The target is the phosphocarrier protein HPr from Eubacteriales.

Target sequence: MTEREIQFSNMEEILQFCSICKKMDADIDVKNGKKWIDGKSLLGLMSLDMGDRLKLVVHGEDEESVDRYFGSFLRKNQS

Starting nanobody binder, numbered sequentially along the chain: EVQLVESGGGLVQAGGSLRLSCAASGFSIIDSLLYWYRQAPGKEREWVAAILDDGETVYADSVKGRFTISRDNSKNTVYLQMNSLKPEDTAVYYCNVTDISDPGNRPSYWGQGTQVTVSS

Predicted structure:
Amino acid sequence: MTEREIQFSNMEEILQFCSICKKMDADIDVKNGKKWIDGKSLLGLMSLDMGDRLKLVVHGEDEESVDRYFGSFLRKNQS
Amino acid sequence: EVQLVESGGGLVQAGGSLRLSCAASGFSIIDSLLYWYRQAPGKEREWVAAILDDGETVYADSVKGRFTISRDNSKNTVYLQMNSLKPEDTAVYYCNVTDISDPGNRPSYWGQGTQVTVSS
């Protein structure tokens, strides 16, 4: 299980994120406080507020793959 | 060489319809996210619609119910059917293709744009 802090700045990032998740066999969740959202659910992801600090939770992928696929969504300048 | 060519723009009266096309060459759109954007005079380019590689569609609120994005993989082309057009839809419309066959490397391509003008 790999966790990372992510953020979406616009609709394009949400769409790309969702499509990446759908191409993976891994279980992927996005946490917004107490709310768990399936990373493969476009409607679920669109319910998120822009600029919120989110937690990416990936099951069954190594940290290098997670960082390669999702690096553009990770918090900048602190990773 | 990758090319995107938009067509189907023009002048139409309010309430009318247009169908925009964006034909891709030099690569296959099968594993791509397909978008339409528009830019009105003096405004920033705004997203209008998207169709994901699995066929799921999403629309900006301002066009939902009036516009339909679709793809024809056999023709390597994305479409935007625009119905019930309003003067506020007047803009240059651009297609964008983002290749996600390798999720770690997502190159993106833009067309040259096609003008849509809606008169009242």

All structures and outcomes here are computational predictions, not measurements.

## Mutant 1: T98Y and P103T

In the binder's CDR3, Thr98 grazes the target's Gln16, while Pro103 rests against Ile20, Lys23 and Tyr69. How do T98Y and P103T together compare with the starting design?

They probably underperform it. Tyr98 meets Gln16, and Thr103 hydrogen-bonds to Arg68 but leaves Ile20 and Lys23. The binder also loses Asp102's salt bridge to Arg68 and Arg106's hydrogen bonds to Gln16 and Ser72. The loop may sit less well, though neither edit can be singled out.

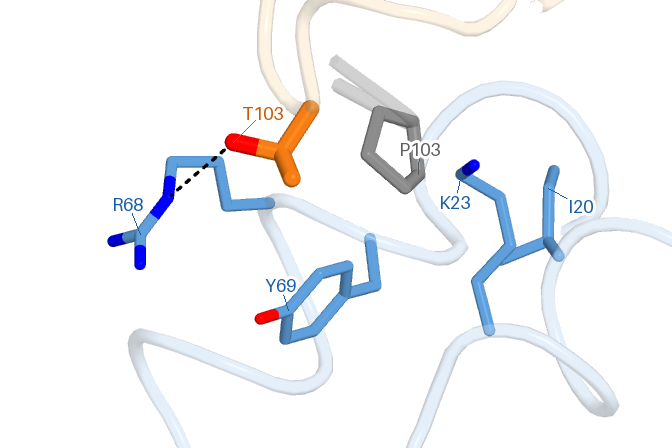
P103T near the target's Ile20, Lys23, Arg68 and Tyr69, with the old side chain gray, the new one orange and target residues blue. Here and below, any dashes link polar atoms that lie close in one sampled model; the text goes by what most predictions agree on, which may be fewer bonds.

## Mutant 2: R106Y

The binder's Arg106, in CDR3, lies against the target's Ile20 and hydrogen-bonds to Gln16, Ser72 and the Tyr69 backbone. What happens to affinity with R106Y?

Predicted affinity holds steady. Tyr106 keeps the Ile20 contact and the backbone bond, which may be enough. The bonds to Gln16 and Ser72 go, as do Asp102's salt bridge and Pro103's contacts with Ile20 and Lys23. The starting design stays in place.

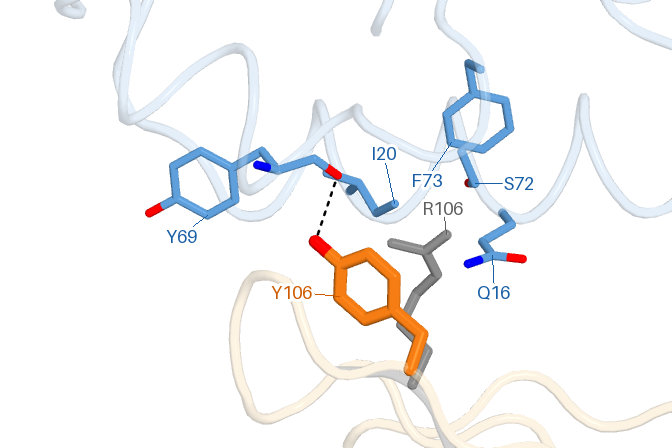
R106Y with the target's Gln16, Ile20, Tyr69 and Ser72.

## Mutant 3: Y35R and L52Y

The binder's Tyr35 in CDR1 and Leu52 in CDR2 both touch the target's Leu15. Is there any binding benefit from Y35R with L52Y?

None; the pair is a predicted liability. Arg35 forms a salt bridge with Glu12, while Tyr52 bonds to the Leu15 backbone and reaches Cys18, Ser19, Lys22 and Leu42. However, the binder's Leu33 leaves Gln16 and Ser19, and its Glu56 leaves Leu42. The new polar contacts may not repay the rearranged packing.

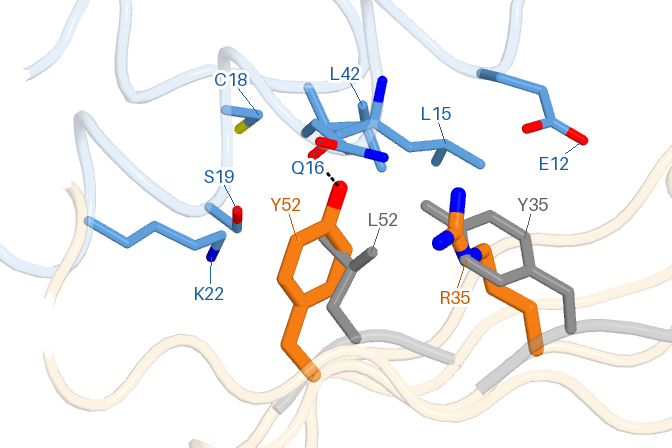
Y35R and L52Y with the target's Glu12, Leu15, Cys18, Ser19, Lys22 and Leu42.

## Mutant 4: S101K

The binder's Ser101, in CDR3, only brushes the target's Lys23. True or false: S101K strengthens binding?

False; predicted binding is essentially unchanged. Lys101 remains just as marginal, probably too loosely engaged for the like charges to matter.

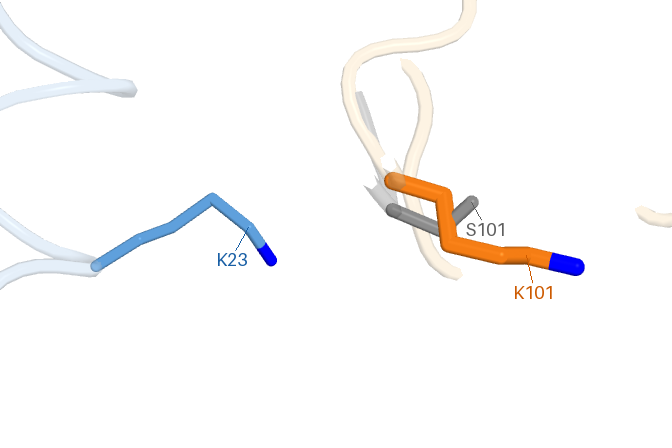
S101K beside the target's Lys23.

## Mutant 5: L52D and R106P

The binder's Leu52 touches the target's Leu15, and Arg106 engages Gln16, Ile20, Tyr69 and Ser72. With L52D and R106P, would the complex be more or less stable?

Less stable, in the model. Asp52 trades Leu15 for a salt bridge with Lys22. Pro106 touches Gln16 but makes none of arginine's hydrogen bonds, and Asp102 parts from the target's Arg68. Either edit could be responsible.

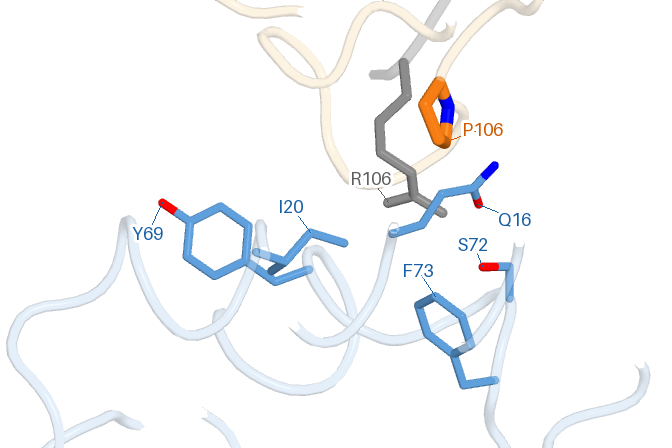
R106P with the target's Gln16, Ile20, Tyr69 and Ser72.

## Mutant 6: T98I

The binder's Thr98 has only slight contact with the target's Gln16. Imagine a version differing only by T98I: how would its affinity compare?

Expected affinity is comparable. Ile98 settles against Gln16, and the binder's Tyr35 gains a hydrogen bond to the Glu12 backbone. A nonpolar group probably earns little against polar glutamine, and the edit is not kept.

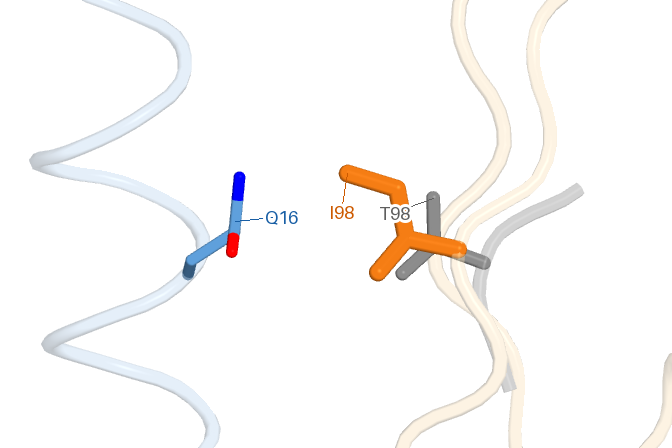
T98I beside the target's Gln16.

## Mutant 7: R106P

The binder's Arg106 covers the target's Ile20 and bonds to Gln16, Ser72 and Tyr69. How does R106P alone compare with the best design so far, still the starting one?

It probably underperforms. Pro106 merely skims Gln16, and Pro103 slips off Lys23. Proline is short and cannot donate hydrogen bonds, so this version of the loop seems to lose needed support. That could also account for mutant 5.

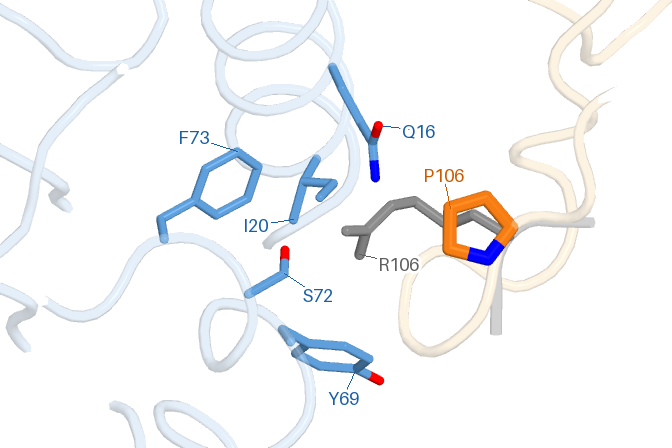
R106P near the target's Gln16, Ile20, Tyr69 and Ser72.

## Mutant 8: S101Q

The binder's Ser101 sits at the fringe of the target's Lys23. What happens to affinity with S101Q?

Computed affinity stays level. Glutamine engages Lys23 no more than serine or lysine does, suggesting that this position contributes little.

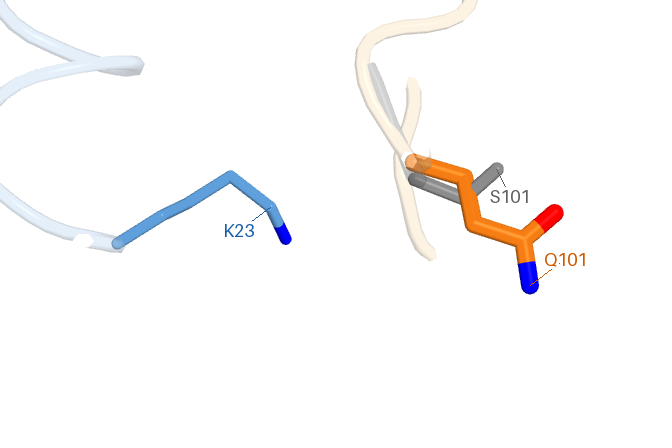
S101Q beside the target's Lys23.

## Mutant 9: L52P

The binder's Leu52 leans on the target's Leu15. Does L52P bring any binding benefit?

No, it is predicted to do harm. Pro52 loses Leu15 and only grazes Ser19. Its ring also constrains the backbone, which may suit this part of CDR2 poorly.

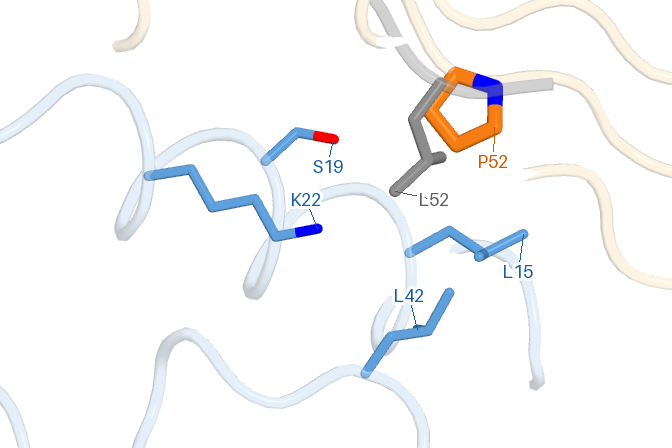
L52P with the target's Leu15, Ser19, Lys22 and Leu42.

## Mutant 10: Y35W

The binder's Tyr35 sets its ring against the target's Leu15. True or false: Y35W strengthens binding?

True, predicted binding improves. Trp35 spans both Glu12 and Leu15, about a helical turn apart. Its broader ring probably buries more of the helix, outweighing the contacts lost between Leu33 and the target's Ser19 and between Pro103 and Lys23. This becomes the best design so far.

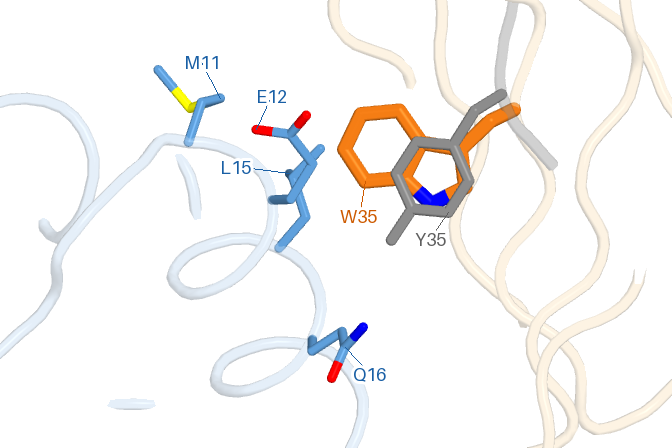
Y35W with the target's Met11, Glu12, Leu15 and Gln16.

## Mutant 11: I100F

The binder's Ile100, in CDR3, contacts the target's Ser19 and Lys23. Would adding I100F make the complex more or less stable?

More stable, by prediction. Phe100 extends across Gln16, Ser19, Ile20 and Lys23, while the binder's Asp31 and Pro103 gain packing against Lys23. The flat ring likely covers the helix, including nonpolar Ile20, better than isoleucine can. I100F is carried forward with Y35W.

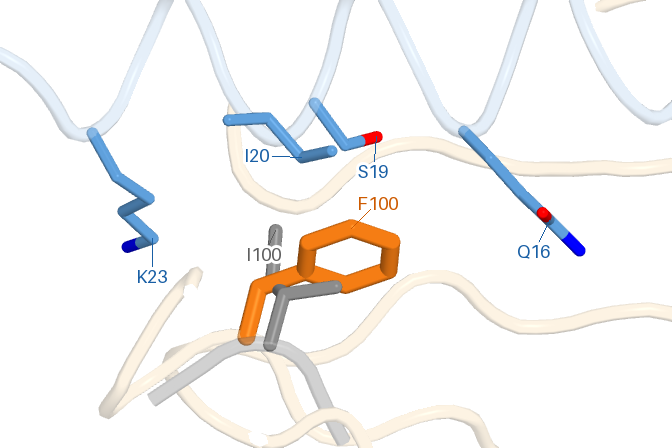
I100F with the target's Gln16, Ser19, Ile20 and Lys23.

## Mutant 12: L52N

The binder's Leu52 now touches the target's Leu15 and Lys22. How would affinity compare in a version differing only by L52N?

Predicted affinity is roughly unchanged. Asn52 makes only glancing contact with Ser19, Lys22 and Leu42, while the binder's Val58 picks up Met11. Leucine is thus dispensable in this design, hinting that proline's earlier cost involved more than lost packing. Leu52 stays.

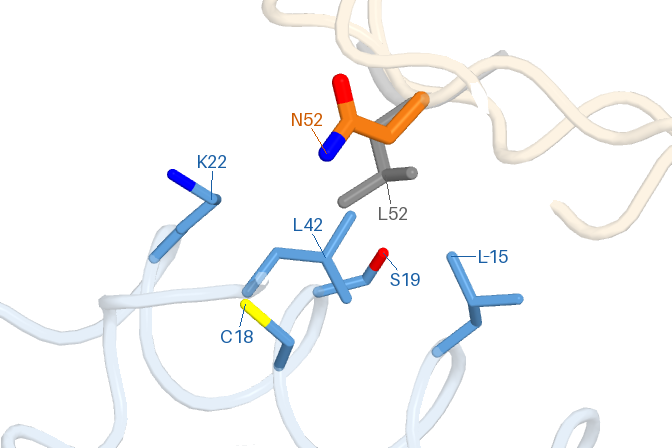
L52N with the target's Leu15, Ser19, Lys22 and Leu42.

## Mutant 13: R106P

With Trp35 and Phe100 present, the binder's Arg106 touches the target's Ile20 and bonds to Ser72 and the Tyr69 backbone. How does R106P compare with the best design so far?

It probably matches it, although Pro106 has no lasting contact with the target. The same edit hurts the starting design, so the added rings may make the binder less dependent on this position. Arg106 is retained.

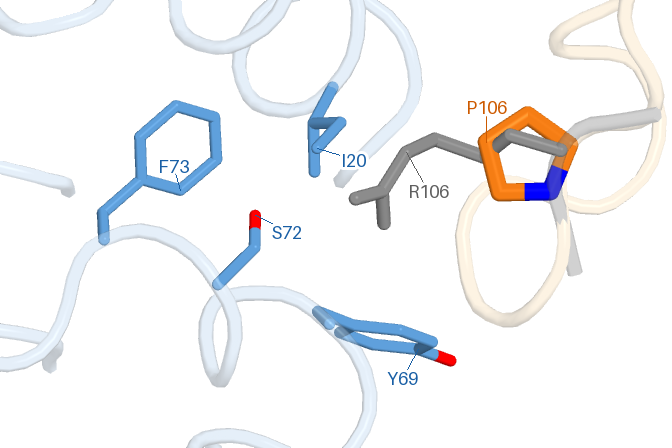
R106P with the target's Ile20, Tyr69, Ser72 and Phe73.

## Mutant 14: W35Y and P103W

The binder's Trp35 covers the target's Glu12 and Leu15, and Pro103 meets Ile20, Lys23 and Tyr69. What happens to affinity with W35Y and P103W?

Predicted affinity falls sharply. Tyr35 keeps the same partners and Trp103 adds Met24, but the binder's Asp31 loses its packing and salt bridge with Lys23, and Leu52 leaves Lys22. Undoing Y35W probably costs something, and bulky Trp103 may disturb the fit around Lys23. Their shares cannot be separated.

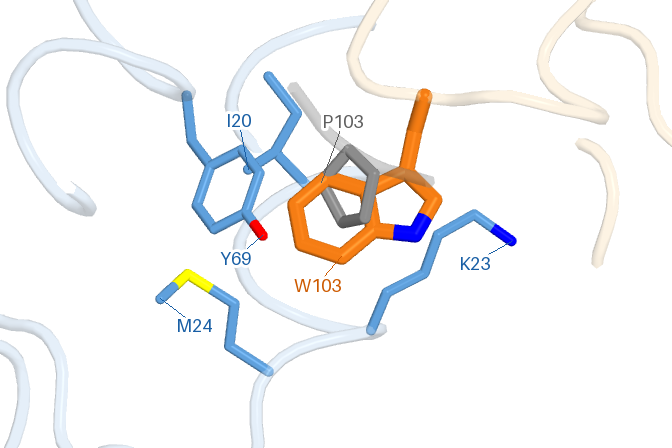
P103W with the target's Ile20, Lys23, Met24 and Tyr69.

## Mutant 15: A50L

The binder's Ala50, in CDR2, just reaches the target's Leu15. Is there any binding benefit from A50L?

None; the predicted penalty is large. Leu50 does press against Leu15, as does the binder's Trp47, but Leu33 and Leu52 lose their hold on it, and Asp31 packs less against Lys23. The larger side chain seems to crowd an already filled space.

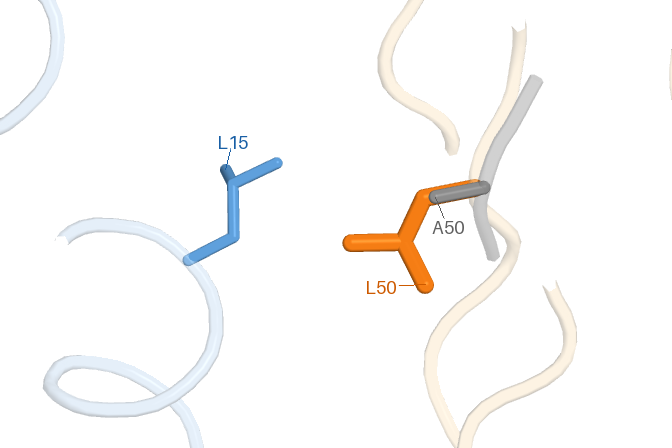
A50L beside the target's Leu15.

## Mutant 16: D54S

The binder's Asp54, in CDR2, lies against the target's Lys22 and forms a salt bridge with it. True or false: D54S strengthens binding?

False; modelled binding is about the same. Ser54 keeps the contact without the charge. The binder's Glu56 also pairs with Lys22, which may make Asp54's bridge redundant. The edit is not kept.

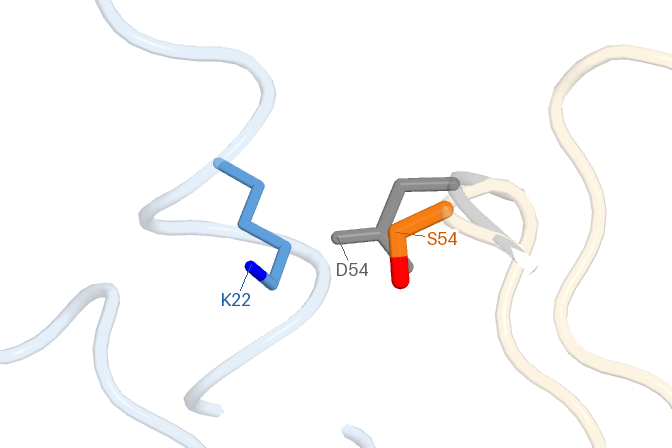
D54S beside the target's Lys22.

## Mutant 17: P103L and R106Y

The binder's Pro103 touches the target's Ile20, Lys23 and Tyr69, while Arg106 engages Ile20, Ser72 and the Tyr69 backbone. With P103L and R106Y, would the complex be more or less stable?

It is expected to be more stable. Leu103 keeps proline's partners, and Tyr106 retains Ile20 and the backbone bond while also lying against Tyr69. Fuller nonpolar coverage may outweigh losing the Ser72 bond, Asp102's bridge to Arg68 and Leu33's contact with Gln16. R106Y alone is neutral in the starting design and P103L is untested alone, so the credit goes to the pair. Both are carried forward.

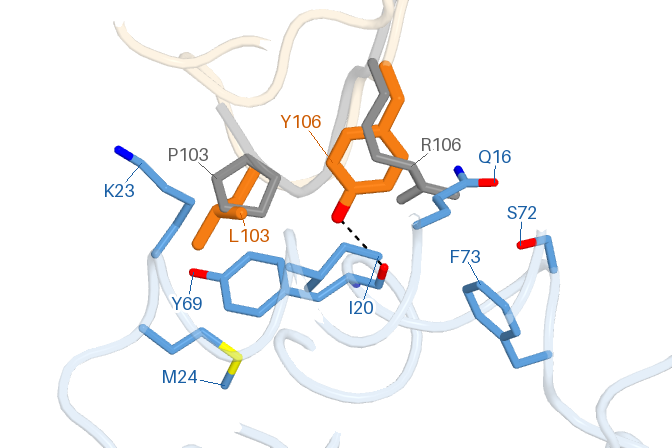
P103L and R106Y with the target's Ile20, Lys23, Tyr69 and Ser72.

## Mutant 18: L33E

The binder's Leu33, in CDR1, rests on the target's Leu15. How would affinity compare in a version differing only by L33E?

Predicted affinity is much lower. Glu33 hydrogen-bonds to Ser19 but abandons Leu15. The binder's Leu52 also leaves Leu15, and Asp31 loses both packing and its salt bridge with Lys23. A charge beside this nonpolar patch is probably costly to bury.

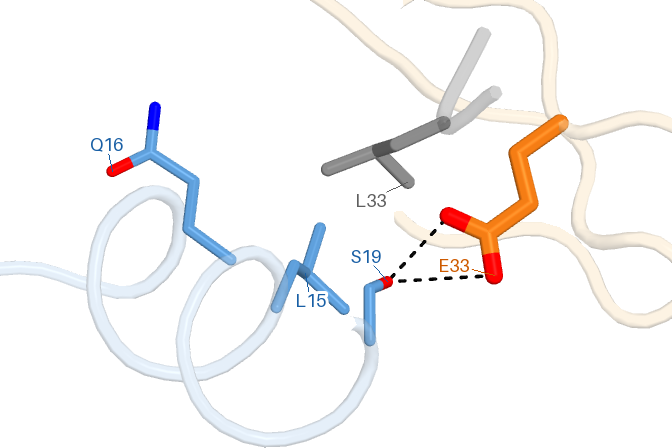
L33E with the target's Leu15, Gln16 and Ser19.

## What the predictions favor

The best design overall is mutant 17, carrying Y35W, I100F, P103L and R106Y. It is predicted to bind far better than the start, with a confidently modelled interface.

Final sequence: EVQLVESGGGLVQAGGSLRLSCAASGFSIIDSLLWWYRQAPGKEREWVAAILDDGETVYADSVKGRFTISRDNSKNTVYLQMNSLKPEDTAVYYCNVTDFSDLGNYPSYWGQGTQVTVSS

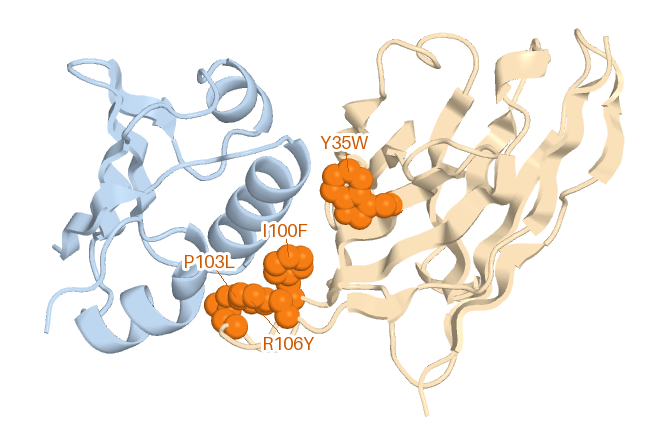
The final complex, with the target pale blue, the binder pale orange and side chains that differ from the start as orange spheres.

The predictions favor broad, well-fitted nonpolar coverage of the target's helix from Glu12 to Lys23. Around Leu15, that means tryptophan at binder position 35, leucine at 33 and a small residue at 50. Around Ile20 and Tyr69, it means phenylalanine at 100, with leucine at 103 and tyrosine at 106 as a pair.

Acidic residues complement the target's lysines: the binder's Asp31 and Asp53 pair with Lys23, and Asp54 and Glu56 with Lys22. Asp31's grip on Lys23 loosens in each of the steepest predicted declines, whereas the salt bridges from Asp54 and Asp102 appear expendable. Isoleucine at 98, lysine or glutamine at 101 and asparagine at 52 change little.

The predictions argue against a negative charge at 33, extra bulk at 50, proline at 52, and tyrosine at 35 combined with tryptophan at 103. Proline at 106 is neutral at best. New contacts seem to pay off only when the surrounding fit at Leu15 and Lys23 is largely preserved.